The target is a bacterial ferritin-like protein. Its binding site is mostly helical, with a nonpolar patch, a short loop and a number of charged side chains.

Target sequence: MEEKMNIYLANLVSFYHKLQSYHWYVQGCSFFQSHAKLEEFYNAVNAQIDELAELMLMSGRKPVSTMKGFAALATVSDAPGDFSKDMSAVFGDVLKDFEAMRRSAEEIRAEADKTGDNLVSVKMDDFIEGYAKTIWMLKSMLA

Starting binder, a helical miniprotein of 76 residues: QSRFARMLAELEAAFERFMQTGDPNDQARYQALYNAWDQMANENPEEFERFRAARRAAKRARSSRGDRDRDRDRNQ

This is the structural model for those sequences.
Amino acid sequence: MEEKMNIYLANLVSFYHKLQSYHWYVQGCSFFQSHAKLEEFYNAVNAQIDELAELMLMSGRKPVSTMKGFAALATVSDAPGDFSKDMSAVFGDVLKDFEAMRRSAEEIRAEADKTGDNLVSVKMDDFIEGYAKTIWMLKSMLA
Amino acid sequence: QSRFARMLAELEAAFERFMQTGDPNDQARYQALYNAWDQMANENPEEFERFRAARRAAKRARSSRGDRDRDRDRNQ
């Protein structure tokens, strides 16, 4: 459990930075909507970083807390700055990463449900509901 | 309001107090609430699942309202 939660935490940290990078570099006629939406996304992911780390502490687990530690565990790909990247490619990559975050939360919930780790189960319910909505919105945008 | 919702609120408040104070008495209170929460859920699995379902439904309702408000603000 602790290892799964720390891989998820590291991926949230990496994803938060990727969303900021996309927020800085997006350009085009949809700029105002895309720029604002990416900021909304990284603010939501940043809140989840703190919530997951505190859930780990509440459940007697140790969150990874160094940039080297996050980099060693994260599997989410980097997004170097690119002013020429197409908006649909940006949000397609963002959708892929939100789907990966949902899978991590679902795996943690499945283990928590099996072991009777009931606070973790409830908190993963919250995260998964948020992802379901965000993924639906991104799919609708990209349709 | 279900007893799970009340105890979750108390548990979160006790954890935040412990984080602010670092006091062993606040830690003990937090841990006792955590154990009582877990015991209540394990002893009442059907009520716990109803609480989880109600919580998910309430969160979906708030999320839908929030999106309409944000979309309205952007369009104004």

On the target, L57, M58, L119 and V122 form the nonpolar patch, D117 and N118 lie where the loop meets a helix, and D113, D125, D126 and E129 supply negative charge. Every structure here is computed, and every verdict on binding comes from a predicted score rather than a measurement. All mutations are in the binder, and each variant is compared with its parent, the best design up to that point.

What does Y30I do in helix 2, where the tyrosine lies against target M58 and hydrogen-bonds to its backbone?

Prediction: The variant is inferior by the score and is dropped. I30 only grazes M58, probably because isoleucine lacks both the reach and the hydroxyl of tyrosine.

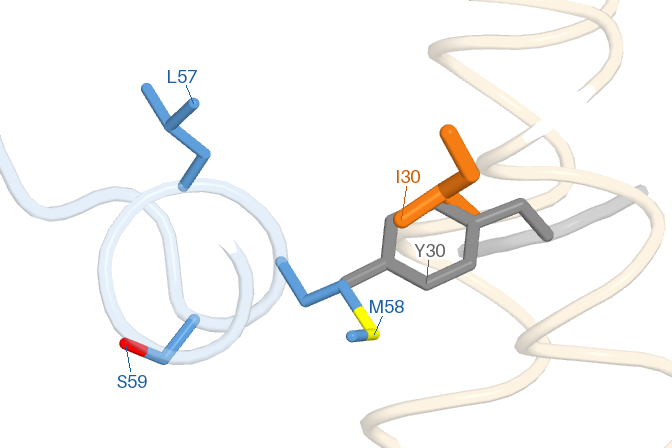
Y30I beside target L57, M58 and S59, with the old side chain gray, the new one orange and target residues blue. The close-ups each come from a single predicted structure, whose polar contacts are dashed; some don't hold up in repeat predictions, and the text doesn't count them.

How does W37F fare, replacing a helix 2 tryptophan that rests on target L119 and V122?

Prediction: It is predicted to boost binding and becomes the parent. F37 contacts target N118 and L119, while binder Y30 loses its hydrogen bond to M58. The smaller ring may fit more easily, though the contacts do not clearly explain the gain.

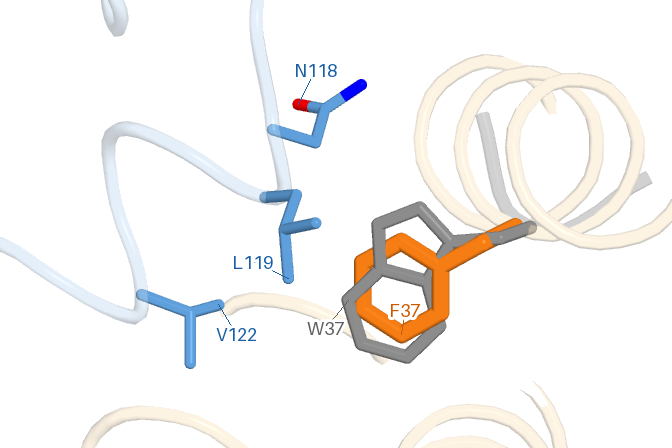
W37F with target N118, L119 and V122.

Binder K59, in helix 3, lies against target D126 and E129. What follows from K59N?

Prediction: Predicted affinity is about the same, and the parent stays. N59 hydrogen-bonds to D126, perhaps making up for the lost lysine contacts.

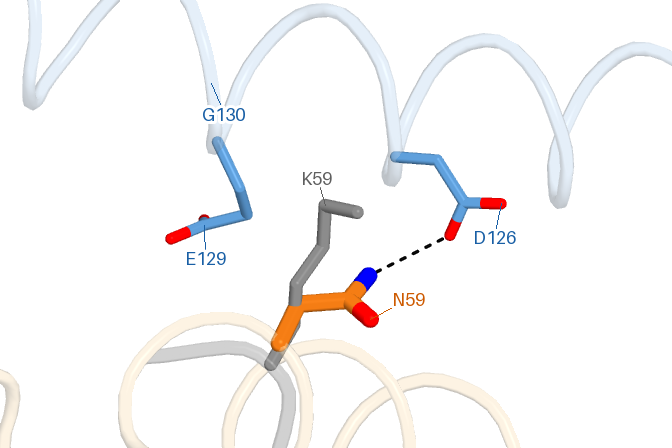
K59N with target D126, E129 and G130.

What if Y34F and R55K are combined? In helix 2, Y34 touches target M58, S59 and L119 and hydrogen-bonds to D117. In helix 3, R55 touches target V122, sits near K123 and forms a salt bridge with D126.

Prediction: The predicted effect is negative, so neither is kept. F34 retains the packing but loses the hydrogen bond, while K55 still meets V122 and D126. The missing hydroxyl is a plausible cause, but neither mutation is tested alone.

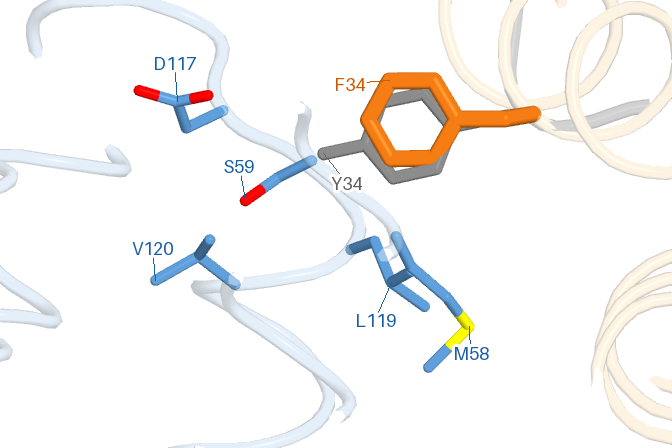
Y34F among target M58, S59, D117, L119 and V120.

What comes of L11V with D38N? L11, in helix 1, only brushes target L119. D38, in helix 2, hydrogen-bonds to target N118 and sits near the similarly charged D117.

Prediction: Predicted affinity is higher, and both mutations enter the parent. V11 rests on L119, and N38 lies against D117 and N118, hydrogen-bonding to the backbone of N118 and L119. Binder L8 and F37 gain contacts with target L119 and V122, respectively, and binder Y30 bonds to the backbone of target L57. Less charge repulsion and closer packing may both contribute, but their shares cannot be separated.

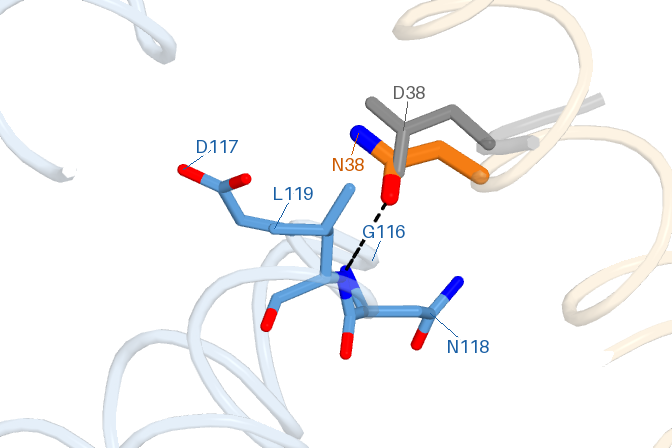
D38N beside target G116, D117, N118 and L119.

Neither A13 in binder helix 1 nor R72 in the binder's tail touches the target steadily. What do A13R and R72F do together?

Prediction: The score is essentially unchanged, and neither is retained. The new side chains also lack steady contacts, which likely explains the tie.

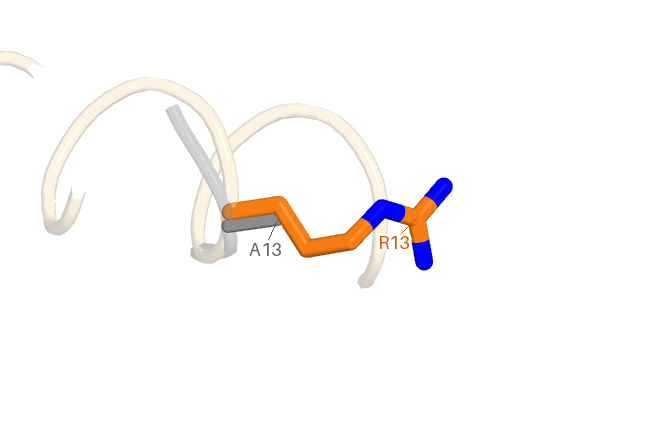
A13R, with no target residue near enough to draw.

In helix 2, the parent's F37 now covers target N118, L119 and V122. What is the effect of F37D?

Prediction: Predicted affinity is far lower, so phenylalanine stays. D37 hardly reaches N118 and L119, and binder V11, Y30 and N38 each lose a contact. Tryptophan and phenylalanine both offer a large nonpolar surface, whereas a short, charged aspartate probably covers the patch poorly and is costly to bury.

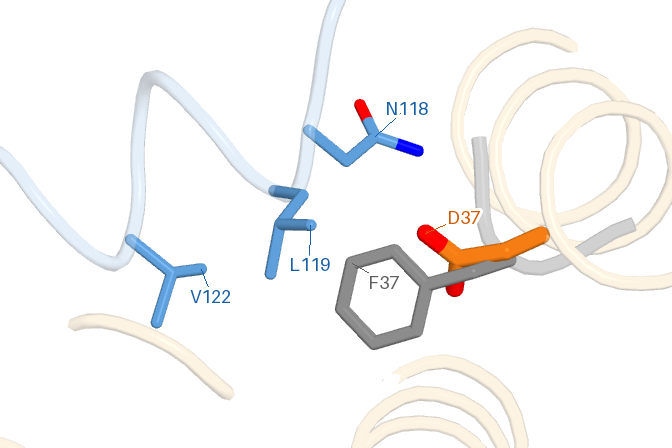
F37D with target N118, L119 and V122.

How does V11W compare with the parent, whose helix 1 valine touches target L119?

Prediction: It is predicted to diminish binding and is set aside. W11 reaches target M58 as well as L119, but binder Y34 loses its contact with M58, and binder Y30 its bond to target L57. The bulky ring may disturb the seating of helix 2.

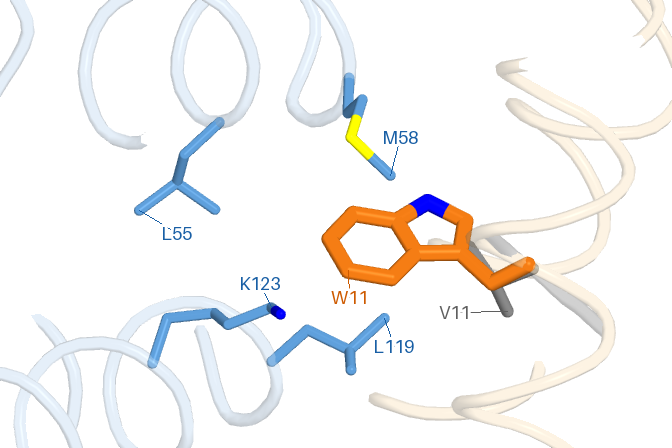
V11W among target L55, M58, L119 and K123.

What about S64A, at a helix 3 serine with no steady target contact?

Prediction: The predicted effect is neutral, and the parent stands. A64 just brushes target K133, likely too lightly to matter.

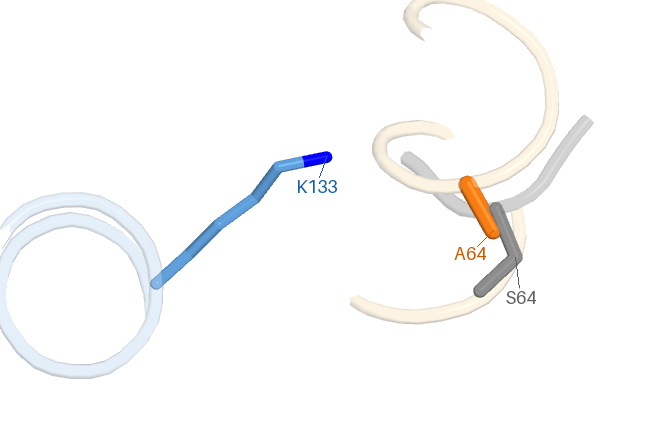
S64A near target K133.

Binder R68, in helix 4, sits near another positive charge, target K37. What does R68N do?

Prediction: The variant roughly ties with the parent and is not adopted. N68 has no steady contact, and the tie suggests that any repulsion from the arginine costs little.

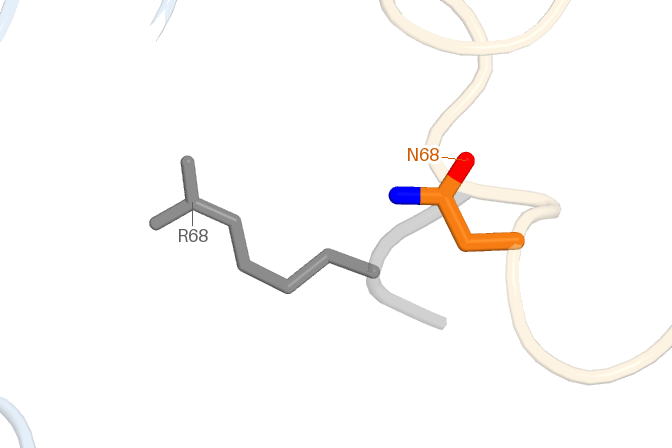
R68N, with the parent laid onto the new pose and no target residue close enough to draw.

What happens with N75K, where the original tail residue has no lasting contact with the target?

Prediction: Predicted affinity holds level, so N75 remains. The lysine finds no steady partner either, probably leaving its charge with little influence.

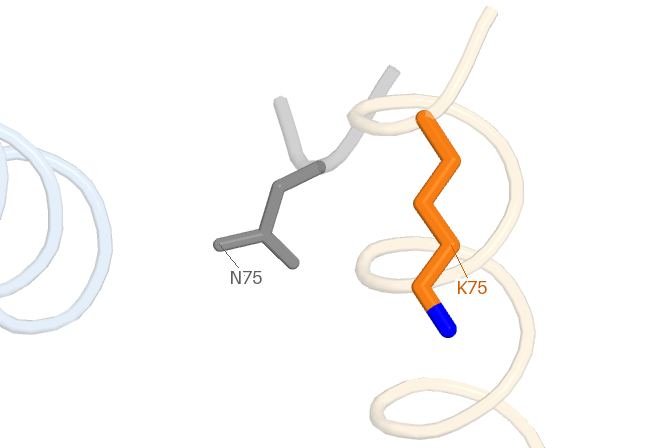
N75K, with the parent overlaid on the new pose and no target residue in drawing range.

And Q76L, at the binder's last residue, which also lacks a steady contact?

Prediction: There is no appreciable change in the score, and the parent is kept. L76 does not settle on the target, so its nonpolar surface seems to go unused.

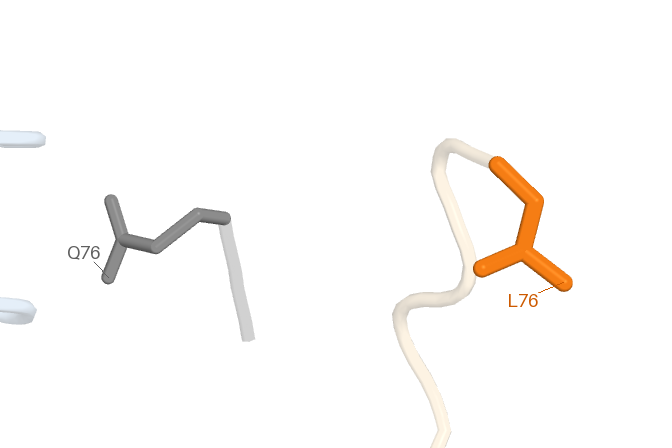
Q76L, with the parent superimposed on the new pose and no target residue near enough to show.

How do L8N and N75F fare together? L8, in helix 1, rests on target L119, while N75 in the tail has no steady partner.

Prediction: The pair is inferior by the score and is discarded. N8 scarcely reaches L119, F75 makes no steady contact, and binder N38 loses its packing against target N118. Losing leucine's nonpolar contact is the likelier cause, although L8N is not tested alone.

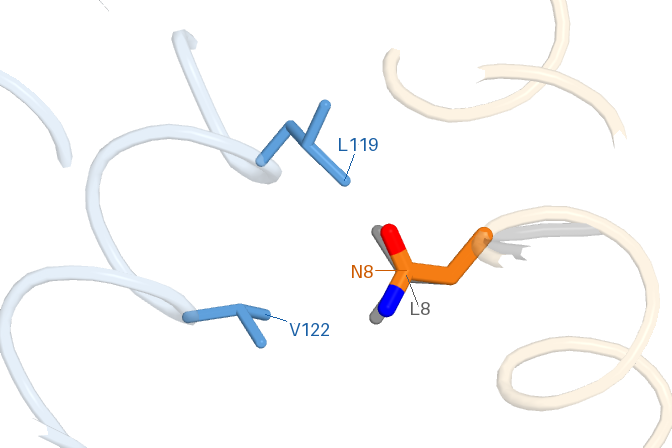
L8N with target L119 and V122.

What do two charge reversals, E16R and E49K, bring? E16, in helix 1, lies near the negative target E54, and E49, in helix 3, has no steady contact.

Prediction: Binding is predicted to stay about the same, and neither is carried forward. Neither new residue engages the target steadily, so no salt bridge replaces the like-charge pairing, which appears to matter little.

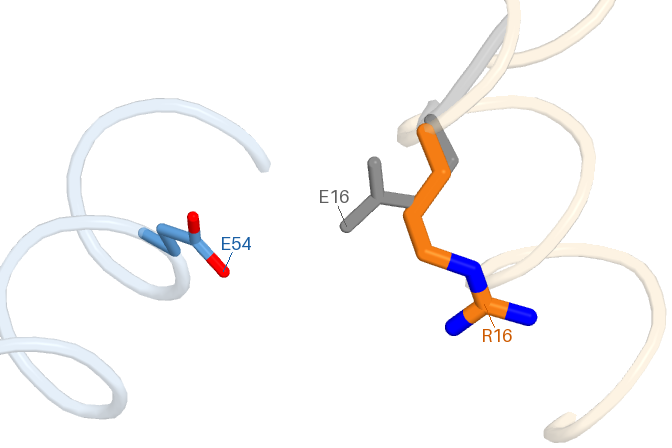
E16R near target E54.

What does K59Y do, putting a ring where the helix 3 lysine meets target D126 and E129?

Prediction: The variant is about equal by the score, so lysine stays. Y59 keeps both contacts and adds target G130. With lysine, asparagine and tyrosine faring alike, this position seems not to need a positive charge.

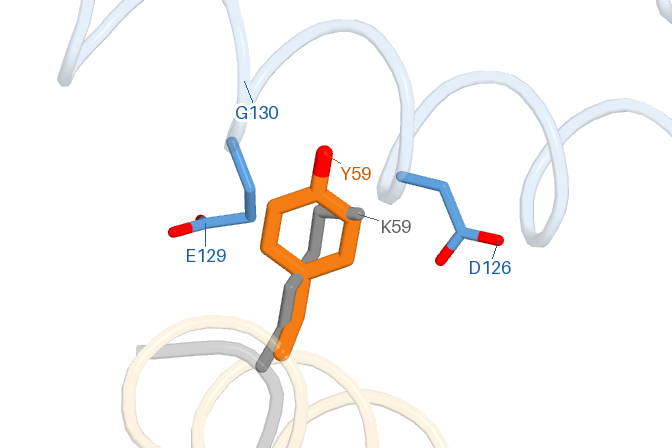
K59Y with target D126, E129 and G130.

Binder F48, in helix 3, lies against target N118 and V122. What results from F48Q?

Prediction: Predicted affinity is lower, and F48 is retained. Q48 keeps N118 but loses V122, and binder Y30 loses its bond to target L57. New hydrogen bonds elsewhere, to target D117 and S121, apparently cannot make up for the ring's nonpolar contact.

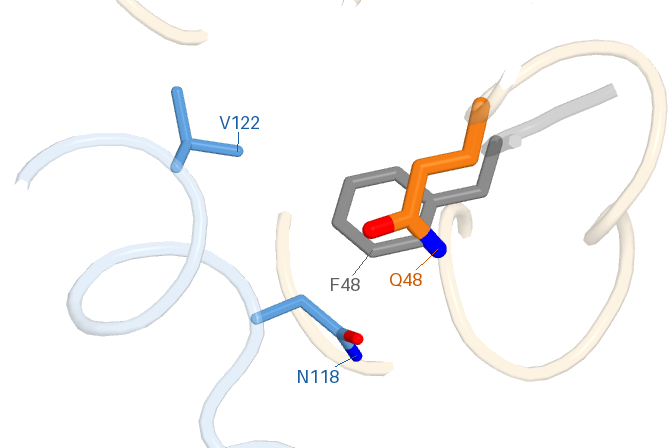
F48Q with target N118 and V122.

The best design overall carries L11V, W37F and D38N. It is far superior to the starting binder by the score, and its interface is predicted with confidence.

Final sequence: QSRFARMLAEVEAAFERFMQTGDPNDQARYQALYNAFNQMANENPEEFERFRAARRAAKRARSSRGDRDRDRDRNQ

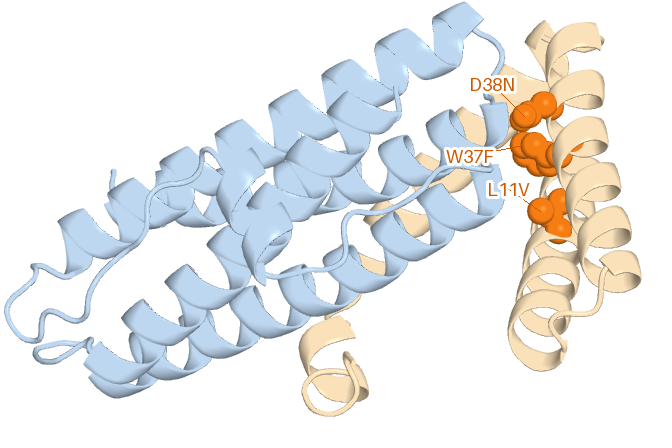
The final complex, with the target pale blue, the binder pale orange and the side chains changed by L11V, W37F and D38N as orange spheres.

For this target, the predictions favor a binder that covers L57, M58, L119 and V122 with well-fitted nonpolar side chains. On the binder, that means aromatic rings at 30, 37 and 48, with phenylalanine preferred to tryptophan at 37. Paired mutations also suggest leucine at 8, a compact valine at 11, tyrosine at 34 and a neutral hydrogen-bonding asparagine at 38, beside target D117 and N118. Binder F15 and F51 add nonpolar cover, and binder R52, R55, R56 and R60 form salt bridges with the target's acidic residues, though none of these is tested alone.

The predictions disfavor replacing the contacting rings with shorter or polar side chains, above all aspartate at 37, and crowding position 11 with tryptophan. The mutations tried at binder 59, or only at positions with little steady contact, leave predicted binding about where it is.